# Mutating a nanobody against EspL

The starting design was a 114-residue nanobody (VHH) that could not be placed with any confidence on its target, the ESX-1 secretion-associated protein EspL of Mycobacterium tuberculosis. Every structure and binding outcome here was computed, and none was measured.

Target sequence: MSMDELDPHVARALTLAARFQSALDGTLNQMNNGSFRATDEAETVEVTINGHQWLTGLRIEDGLLKKLGAEAVAQRVNEALHNAQAAASAYNDAAGEQLTAALSAMSRAMNEGMA

Starting nanobody: QVQLVETGGGLVQPGGSLRLSCTASGFTFSNKVMTWYRQAPGKQRELVAVILPKPSPTNYTDSVRGRFTISRDNTKNMVYLQMNSLKPEDTAVYYCNVKSSDSWGQGTQVTVSS

Modelled complex:
Amino acid sequence: MSMDELDPHVARALTLAARFQSALDGTLNQMNNGSFRATDEAETVEVTINGHQWLTGLRIEDGLLKKLGAEAVAQRVNEALHNAQAAASAYNDAAGEQLTAALSAMSRAMNEGMA
Amino acid sequence: QVQLVETGGGLVQPGGSLRLSCTASGFTFSNKVMTWYRQAPGKQRELVAVILPKPSPTNYTDSVRGRFTISRDNTKNMVYLQMNSLKPEDTAVYYCNVKSSDSWGQGTQVTVSS
């Protein structure tokens, strides 16, 4: 069935709904498929988390445990994890702001079409 | 008043490189999260990369990870996007922004074409 064969109001509504669904799916994909890497300030530990904030990677500079001991290295791991979570939050906030803007534009278009 | 000026775009062949620059003013730059976005014709603006304040952790959308690098210079109030291994799919107007800002610059056009 062609969009050209529909009532113009129905065709517009279907087009806007498709854009709404695409914007939502795109945002969910960005959040779900994300990979966020960060280090401690000294760049001796690197942490990777996924979009659900599960730890998926951990790299500790060779020899660091022997040099600093377990407690100091654990603190650097926690720092790197905090930084990765902050990066994930910032990324998700930016993606959410774009989704909100897109939904607002679609809502205005729908309201104007109804008037 | 937040002002953002993007430069460094241009025409480049696939596989090429460009470095984008963003000059920021009107806010305290050093403690803000900075972002790059891009918008291709007929598509919604998409997030490309983020960089946080010191120690400046970064993140990228999957399609550019490993090819693009975001960086910042807090002494110059600048954010950069180094784009390597460019693909036609990277063709877009690129914008920088600061978190929660409604102010946008004019953007800089990146065109990847053979």
């Amino acid at each position: 069935m062609s969009m050209d064969e529909l009532d113009p109001h129905v065709a517009r509504a279907l087009t806007l709904a498709a854009r709404f669904q695409s914007a939502l799916d795109g945002t969910l994909n960005q959040m779900n498929n994300g990979s966020f890497r960060a280090t401690d300030e000294a760049e001796t530990v690197e942490v990777t988390i996924n979009g659900h904030q599960w730890l998926t990677g951990l790299r500790i500079e060779d020899g660091l445990l022997k040099k600093l001991g377990a407690e100091a290295v654990a603190q650097r791991v926690n720092e790197a994890l905090h930084n990765a979570q902050a990066a994930a939050s910032a990324y998700n906030d930016a993606a959410g702001e774009q989704l909100t803007a897109a939904l607002s534009a679609m809502s205005r278009a729908m309201n104007e079409g109804m008037a | 008043q937040v002002q953002l000026v993007e430069t460094g775009g241009g025409l480049v062949q696939p596989g090429g490189s460009l470095r984008l620059s963003c000059t920021a003013s009107g806010f305290t730059f050093s403690n803000k999260v900075m972002t790059w976005y891009r918008q291709a014709p007929g598509k919604q603006r998409e997030l490309v990369a983020v960089i946080l304040p010191k120690p400046s952790p970064t993140n990228y959308t999957d399609s550019v990870r490993g090819r693009f690098t975001i960086s910042r210079d807090n002494t110059k109030n600048m954010v950069y996007l180094q784009m390597n291994s460019l693909k036609p799919e990277d063709t877009a107007v690129y914008y920088c922004n600061v978190k929660s800002s409604d102010s946008w610059g004019q953007g800089t056009q990146v065109t990847v074409s053979s």

Residues are numbered sequentially along each chain, without an antibody numbering scheme. Each candidate was made by mutating the running best, initially the starting design, and was compared with it.

## Candidate 1: T35K

Variant T35K had lower predicted affinity for the target than the running best. The mutation replaced a small threonine at the end of CDR1 with a long, positively charged lysine. Neither version had a reliable pose, so there were no contacts to explain the loss. The mutation was dropped.

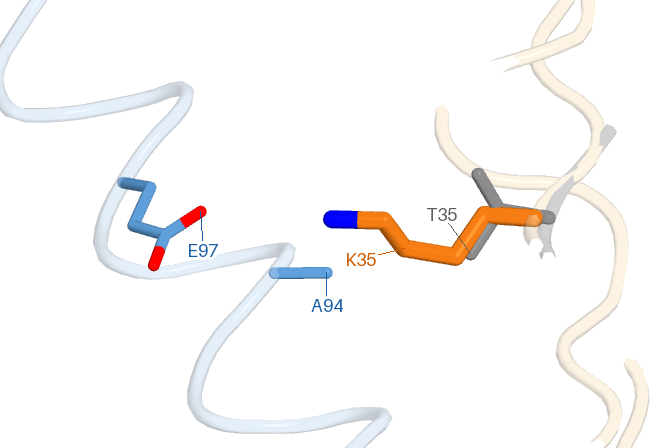
T35K near target A94 and E97, with the old side chain in gray, the new one in orange and target residues in blue. Each close-up shows one of several predicted models, with close polar atoms joined by dashes; the discussion ignores those that don't recur across predictions.

## Candidate 2: L52F

With L52F, the target was predicted to be held more weakly. This CDR2 position stayed hydrophobic but traded a branched leucine for a larger, flat aromatic ring. A poorer fit in shape was possible, although the placement was too uncertain to show one. L52 stayed.

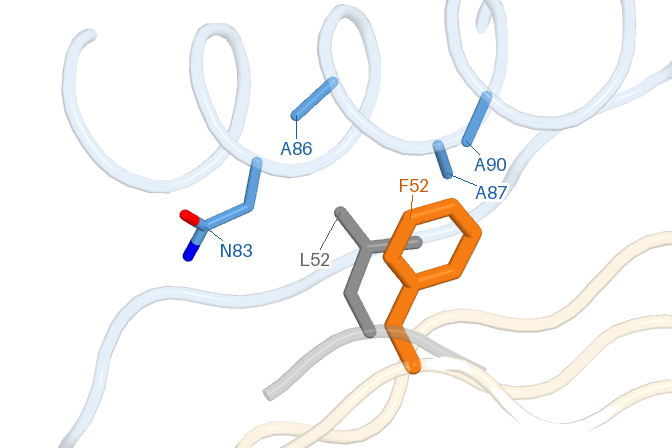
L52F beside target N83, A86, A87 and A90.

## Candidate 3: V33L and V50F

The pair V33L and V50F was annotated as affinity-reducing in the prediction. Both mutations enlarged a valine, one in CDR1 and one in CDR2. The nanobody still lacked a dependable position on EspL, and the loss could not be assigned to either mutation. Neither was kept.

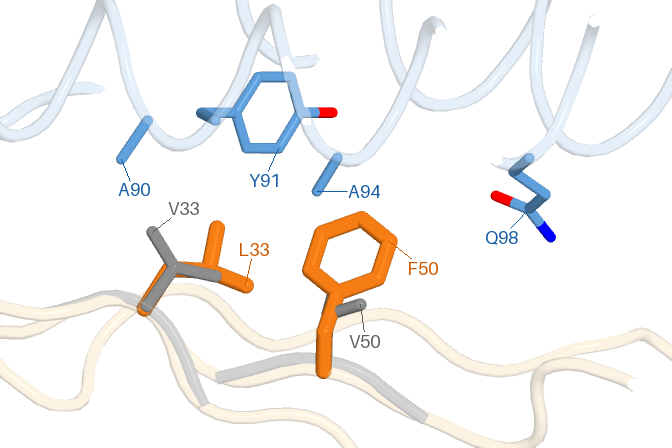
V33L and V50F with target A90, Y91, A94 and Q98, the old binder laid onto the new pose.

## Candidate 4: K54P

For K54P, modelled binding remained about the same as that of the running best. Proline removed a positive charge from CDR2 and restricted its backbone, with no evident cost or benefit in a design whose pose remained unsettled. The starting design was retained.

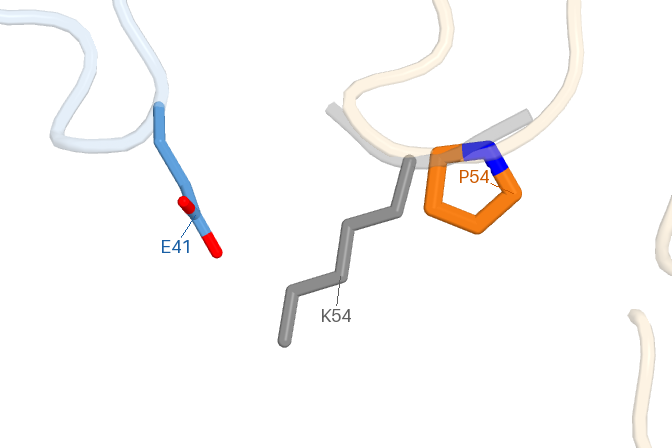
K54P shown with target E41.

## Candidate 5: P57R

I called P57R a predicted loser for binding the target. Here CDR2 gave up a rigid proline for a long, flexible, positively charged arginine. Without a trustworthy pose, I could not tell whether size, charge or backbone freedom mattered. The mutation was set aside.

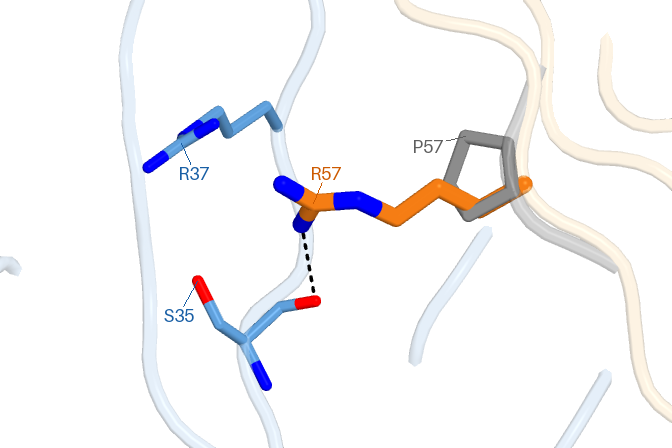
P57R with target S35 and R37, the old binder superimposed on the new pose.

## Candidate 6: N59L and S100T

The variant carrying N59L and S100T had lower computed affinity than the running best. CDR2 exchanged a polar amide for a hydrocarbon side chain of similar size, while CDR3 kept its hydroxyl and gained a methyl group. No credible interface emerged to separate their effects, and both were discarded.

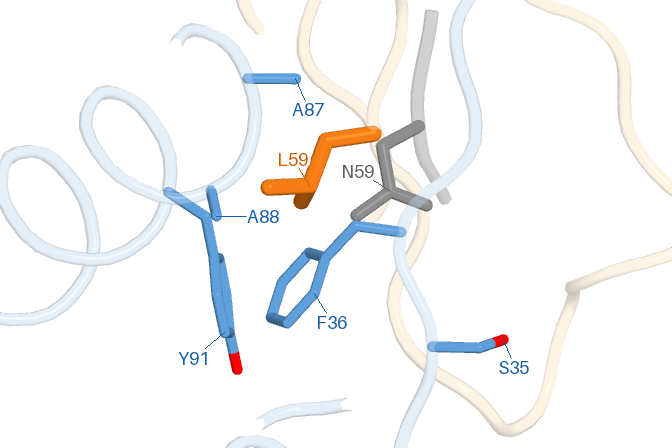
N59L among target S35, F36, A87, A88 and Y91.

## Candidate 7: L52Y and S100H

Adopting L52Y and S100H was expected to weaken the hold on the target. Each introduced a larger ring capable of hydrogen bonding, in CDR2 and CDR3 respectively. The result resembled that of L52F, but the histidine could also have been responsible, and the binding geometry stayed unresolved. Neither went forward.

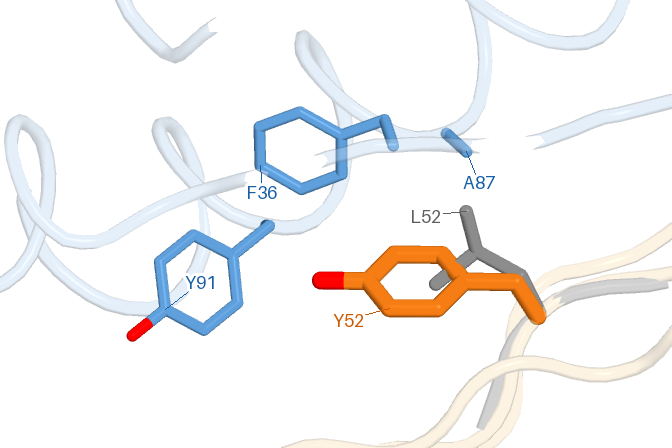
L52Y with target F36, A87 and Y91, the old binder laid onto the new pose.

## Candidate 8: N59L

The computed annotation for N59L alone was affinity-reducing. This showed that leucine at this CDR2 position was unfavorable even without S100T. Losing the amide's ability to hydrogen-bond was a plausible cause, though no partner could be identified from such uncertain poses. The running best did not change.

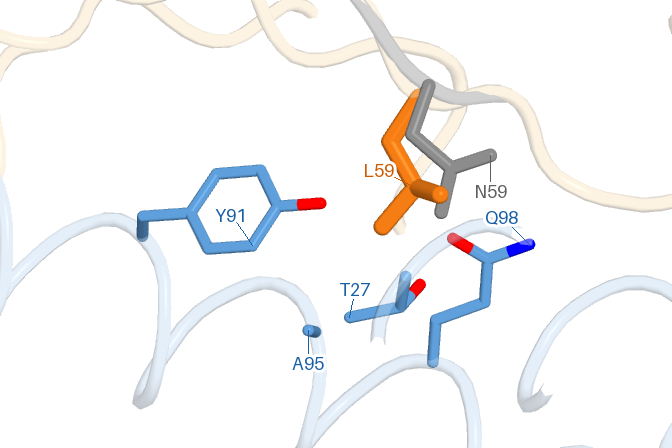
N59L with target T27, Y91, A95 and Q98, the old binder overlaid on the new pose.

## Candidate 9: L52I

For L52I, predicted binding deteriorated relative to the running best. Isoleucine has the same size as leucine but branches closer to the backbone. The result suggested that this CDR2 position was sensitive to shape, although there were no reliable contacts to confirm it. Leucine was kept.

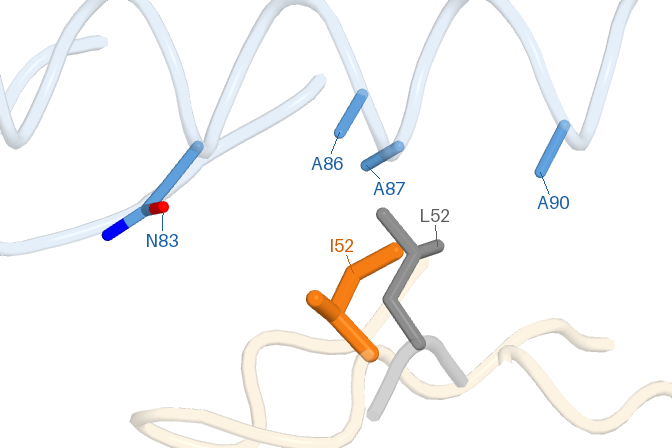
L52I beside target N83, A86, A87 and A90.

## Candidate 10: L52P

I marked L52P as a loser for modelled binding. Proline shortened the side chain's reach and removed a backbone NH, directly ahead of the nanobody's own P53. Either change could have disturbed CDR2, but the complex remained too poorly defined to say. The mutation was rejected.

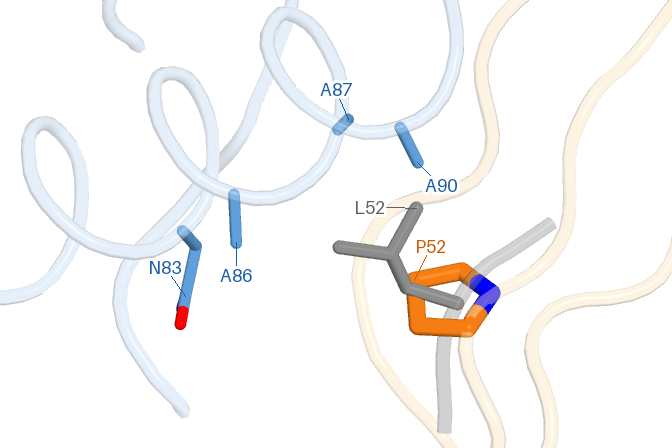
L52P shown with target N83, A86, A87 and A90.

## Candidate 11: L52I and P57E

The variant with L52I and P57E came out lower in predicted affinity. It combined the isoleucine already tried with a negative charge farther along CDR2, and again found no convincing placement. Since L52I had been unfavorable alone, this said little about glutamate except that it did not rescue the pair. Both were dropped.

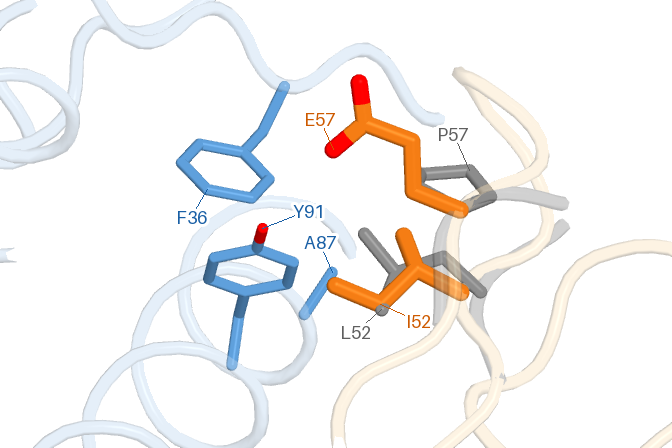
L52I and P57E with target F36, A87 and Y91, the old binder laid onto the new pose.

## Candidate 12: S100A

With S100A, the target was predicted to be held about equally tightly. Removing the CDR3 serine's hydroxyl made little difference while the nanobody had no settled position on EspL. The starting design remained the running best.

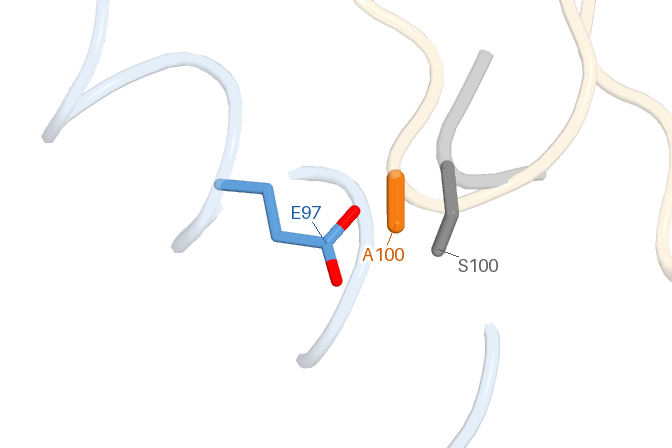
S100A shown with target E97.

## Candidate 13: N59Q

N59Q was annotated as affinity-enhancing in the prediction. With asparagine at this CDR2 position there had been no reliable pose, whereas with glutamine an interface could be read. Nanobody Q59 hydrogen-bonded to the backbone of target S35 and rested against the aromatic target residues F36 and Y91.

Glutamine keeps the amide of asparagine and extends it by a methylene. I inferred that the extra reach let the amide meet the target backbone while the rest of the side chain lay against the aromatics. That also fit N59L, since leucine offered packing surface but no side-chain hydrogen bond. The N59Q design became the running best.

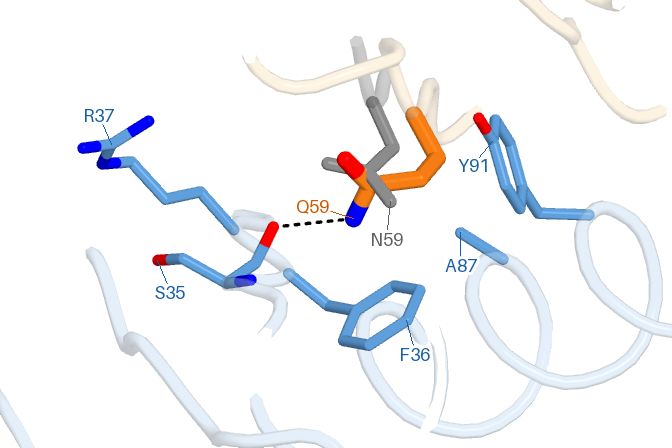
N59Q among target S35, F36, R37, A87 and Y91.

## Candidate 14: K99L

For K99L, predicted binding improved greatly over the running best. In CDR3, K99 had formed a salt bridge with target D93. Leucine gave that up and instead lay against D93, A94 and E97 along the target helix. Elsewhere, nanobody framework residue R45 gained a hydrogen bond to target Q98.

A lysine facing acidic residues looks like a natural match, but an exposed salt bridge often yields little once the costs of shedding water and ordering a flexible chain are paid. Leucine probably did better by covering the small A94 and the carbon portions of its acidic neighbors. K99L was carried forward with N59Q.

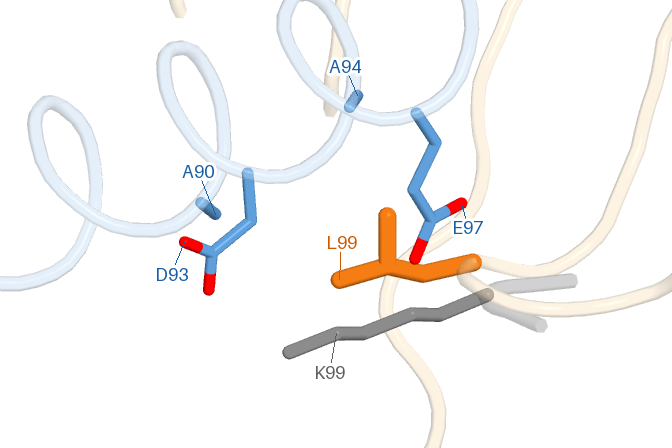
K99L beside target A90, D93, A94 and E97.

## Candidate 15: V33F

I called V33F a heavy loser for predicted binding. In CDR1, V33 had sat against target A90, and with phenylalanine the nanobody could no longer be placed confidently. An alanine lets a partner come very close to a helix, so there was probably no room for a ring. The earlier loss with V33L was compatible with this reading, though V50F had accompanied it. V33 stayed.

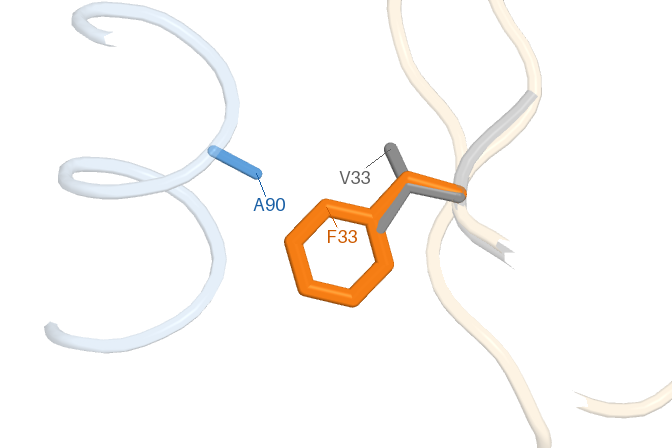
V33F with target A90, the variant laid onto the earlier design's pose.

## Candidate 16: K54P and L99D

The variant with K54P and L99D had far lower computed affinity than the running best. In CDR2, K54 had only grazed target E41, while in CDR3, L99 had covered target D93, A94 and E97. Neither replacement kept a consistent contact with EspL. The framework suffered too: Q44 lost its packing against target A23, and the backbones of Y60 and D62 lost their hydrogen bonds to target Q30.

I suspected L99D, which removed hydrophobic surface and put a negative charge next to target D93 and E97. However, K54P had been neutral only in the starting design, so its share here was not isolated. Both mutations were discarded.

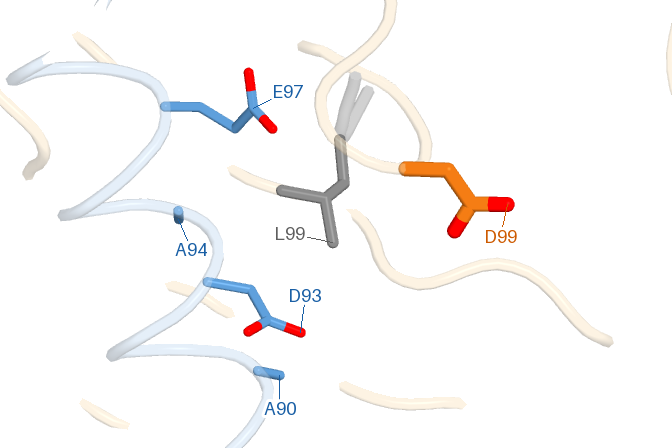
L99D beside target A90, D93, A94 and E97.

## Candidate 17: T58N

With T58N, the target was expected to be held far more weakly. T58 in CDR2 had made only glancing contact with target R37 and A87, yet the asparagine variant had no dependable pose. Those light contacts did not explain so large a loss. Threonine's branched side chain favors an extended backbone and may have helped position the neighboring Q59, but that remained a guess. T58 was retained.

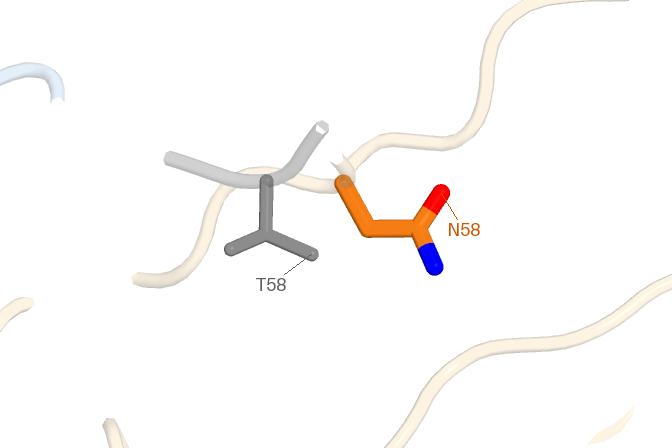
T58N, with no target residue close enough to be drawn.

## Candidate 18: P57Y and Q59V

The predicted annotation for P57Y with Q59V was affinity-reducing. In CDR2, P57 had rested on target N83 and A87. Tyrosine instead packed against target A38 and N83, and hydrogen-bonded to N83 and the backbone of T39. V59 kept the contacts with target F36 and Y91 and added A87, but lost glutamine's hydrogen bond to the S35 backbone.

The framework contacts shifted as well. Target Q30 gained a hydrogen bond to the backbone of nanobody L47 and lost those to Y60 and D62, while nanobody R65 was no longer close to the like-charged target R37. The gains apparently did not make up for the losses. A need for the amide at position 59 would fit the earlier results, but neither mutation was tried alone. Neither was kept.

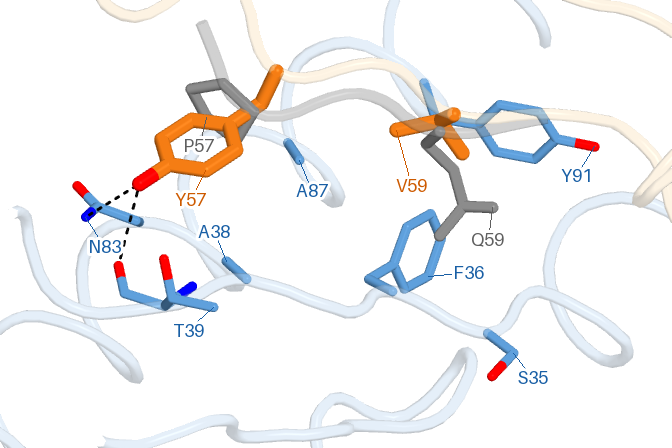
Q59V and P57Y among target S35, F36, A38, T39, N83, A87 and Y91.

## Candidate 19: P57V and S100P

For P57V with S100P, modelled binding improved on the running best. In CDR2, V57 lay against target N83 and A87, as proline had. In CDR3, S100 had hydrogen-bonded to target E97 through both backbone and side chain, whereas P100 only brushed it.

The gains appeared at other nanobody positions. The backbone of S101 picked up a hydrogen bond to target E97, L99 extended its packing to target A90, and K54 formed a salt bridge with target E79. The close approach of nanobody R65 to target R37 also disappeared. Removing a proline from one loop and adding one to the other may have let both settle more favorably, though neither mutation could be credited separately. Both were carried forward.

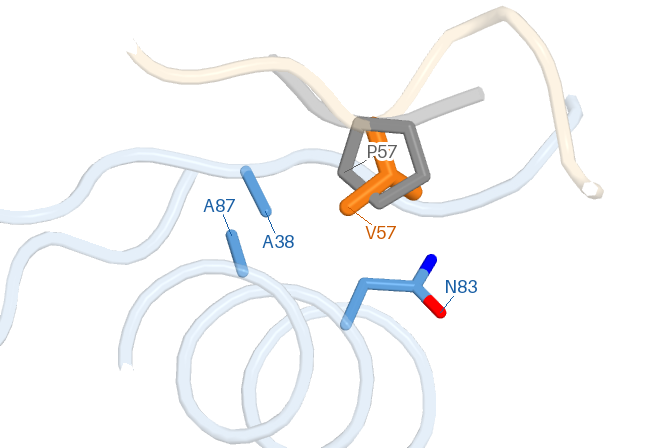
P57V beside target A38, N83 and A87.

## The design with P57V, N59Q, K99L and S100P

The overall best design carried P57V, N59Q, K99L and S100P. It was predicted to bind far better than the starting nanobody, with moderate confidence in the interface.

Final nanobody: QVQLVETGGGLVQPGGSLRLSCTASGFTFSNKVMTWYRQAPGKQRELVAVILPKPSVTQYTDSVRGRFTISRDNTKNMVYLQMNSLKPEDTAVYYCNVLPSDSWGQGTQVTVSS

Most of its contacts ran along the helical stretch of EspL from E79 to A102. From CDR2, K54 paired with target E79, V57 lay on N83 and A87, and L52 covered A86, A87 and A90. Nanobody V33 also met A90, V50 met Y91, and L99 covered A90, D93 and A94, with S101 hydrogen-bonding to E97. Nanobody Q59 bridged target Y91 and the segment containing S35 and F36.

The framework contributed substantially. Its L47 packed against target Y91, A94 and A95, Y37 against Q98, and Q44 against A102. Hydrogen bonds joined nanobody T61 to target Y91, the G42 backbone to target R19, and both Y60 and D62 to target Q30.

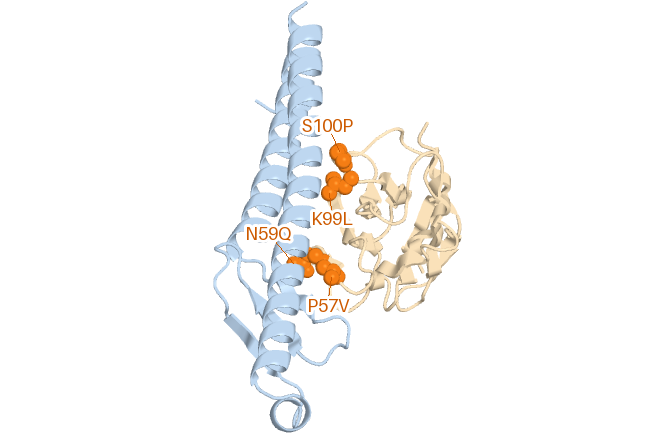
The whole final complex, with the target in pale blue, the binder in pale orange and side chains that differ from the start as orange spheres.

## What EspL wanted from a binder

The predictions favored small to medium aliphatic side chains against the alanine-rich face of the target helix. The clearest case was leucine at binder position 99, which did far better than lysine despite the acidic residues nearby. Leucine at 52 was preferred to phenylalanine, isoleucine and proline, although those comparisons came before a reliable pose existed. Valine suited position 33, and valine at 57 was favored together with proline at 100.

Around that hydrophobic patch, the predictions favored polar groups that could reach a partner. Glutamine at binder position 59 had the best support, bonding to the target S35 backbone while lying against F36 and Y91. The links from binder K54 to target E79, from S101 to E97, and from Y60 and D62 to Q30 were also part of the best model, though their individual worth was not established.

The predictions argued against aromatic bulk at binder positions 33 and 52, lysine at 35, arginine at 57, asparagine in place of T58, and a purely hydrophobic residue at 59. Aspartate at 99, facing target D93 and E97, also looked like a choice to avoid, although it was tried only alongside another mutation.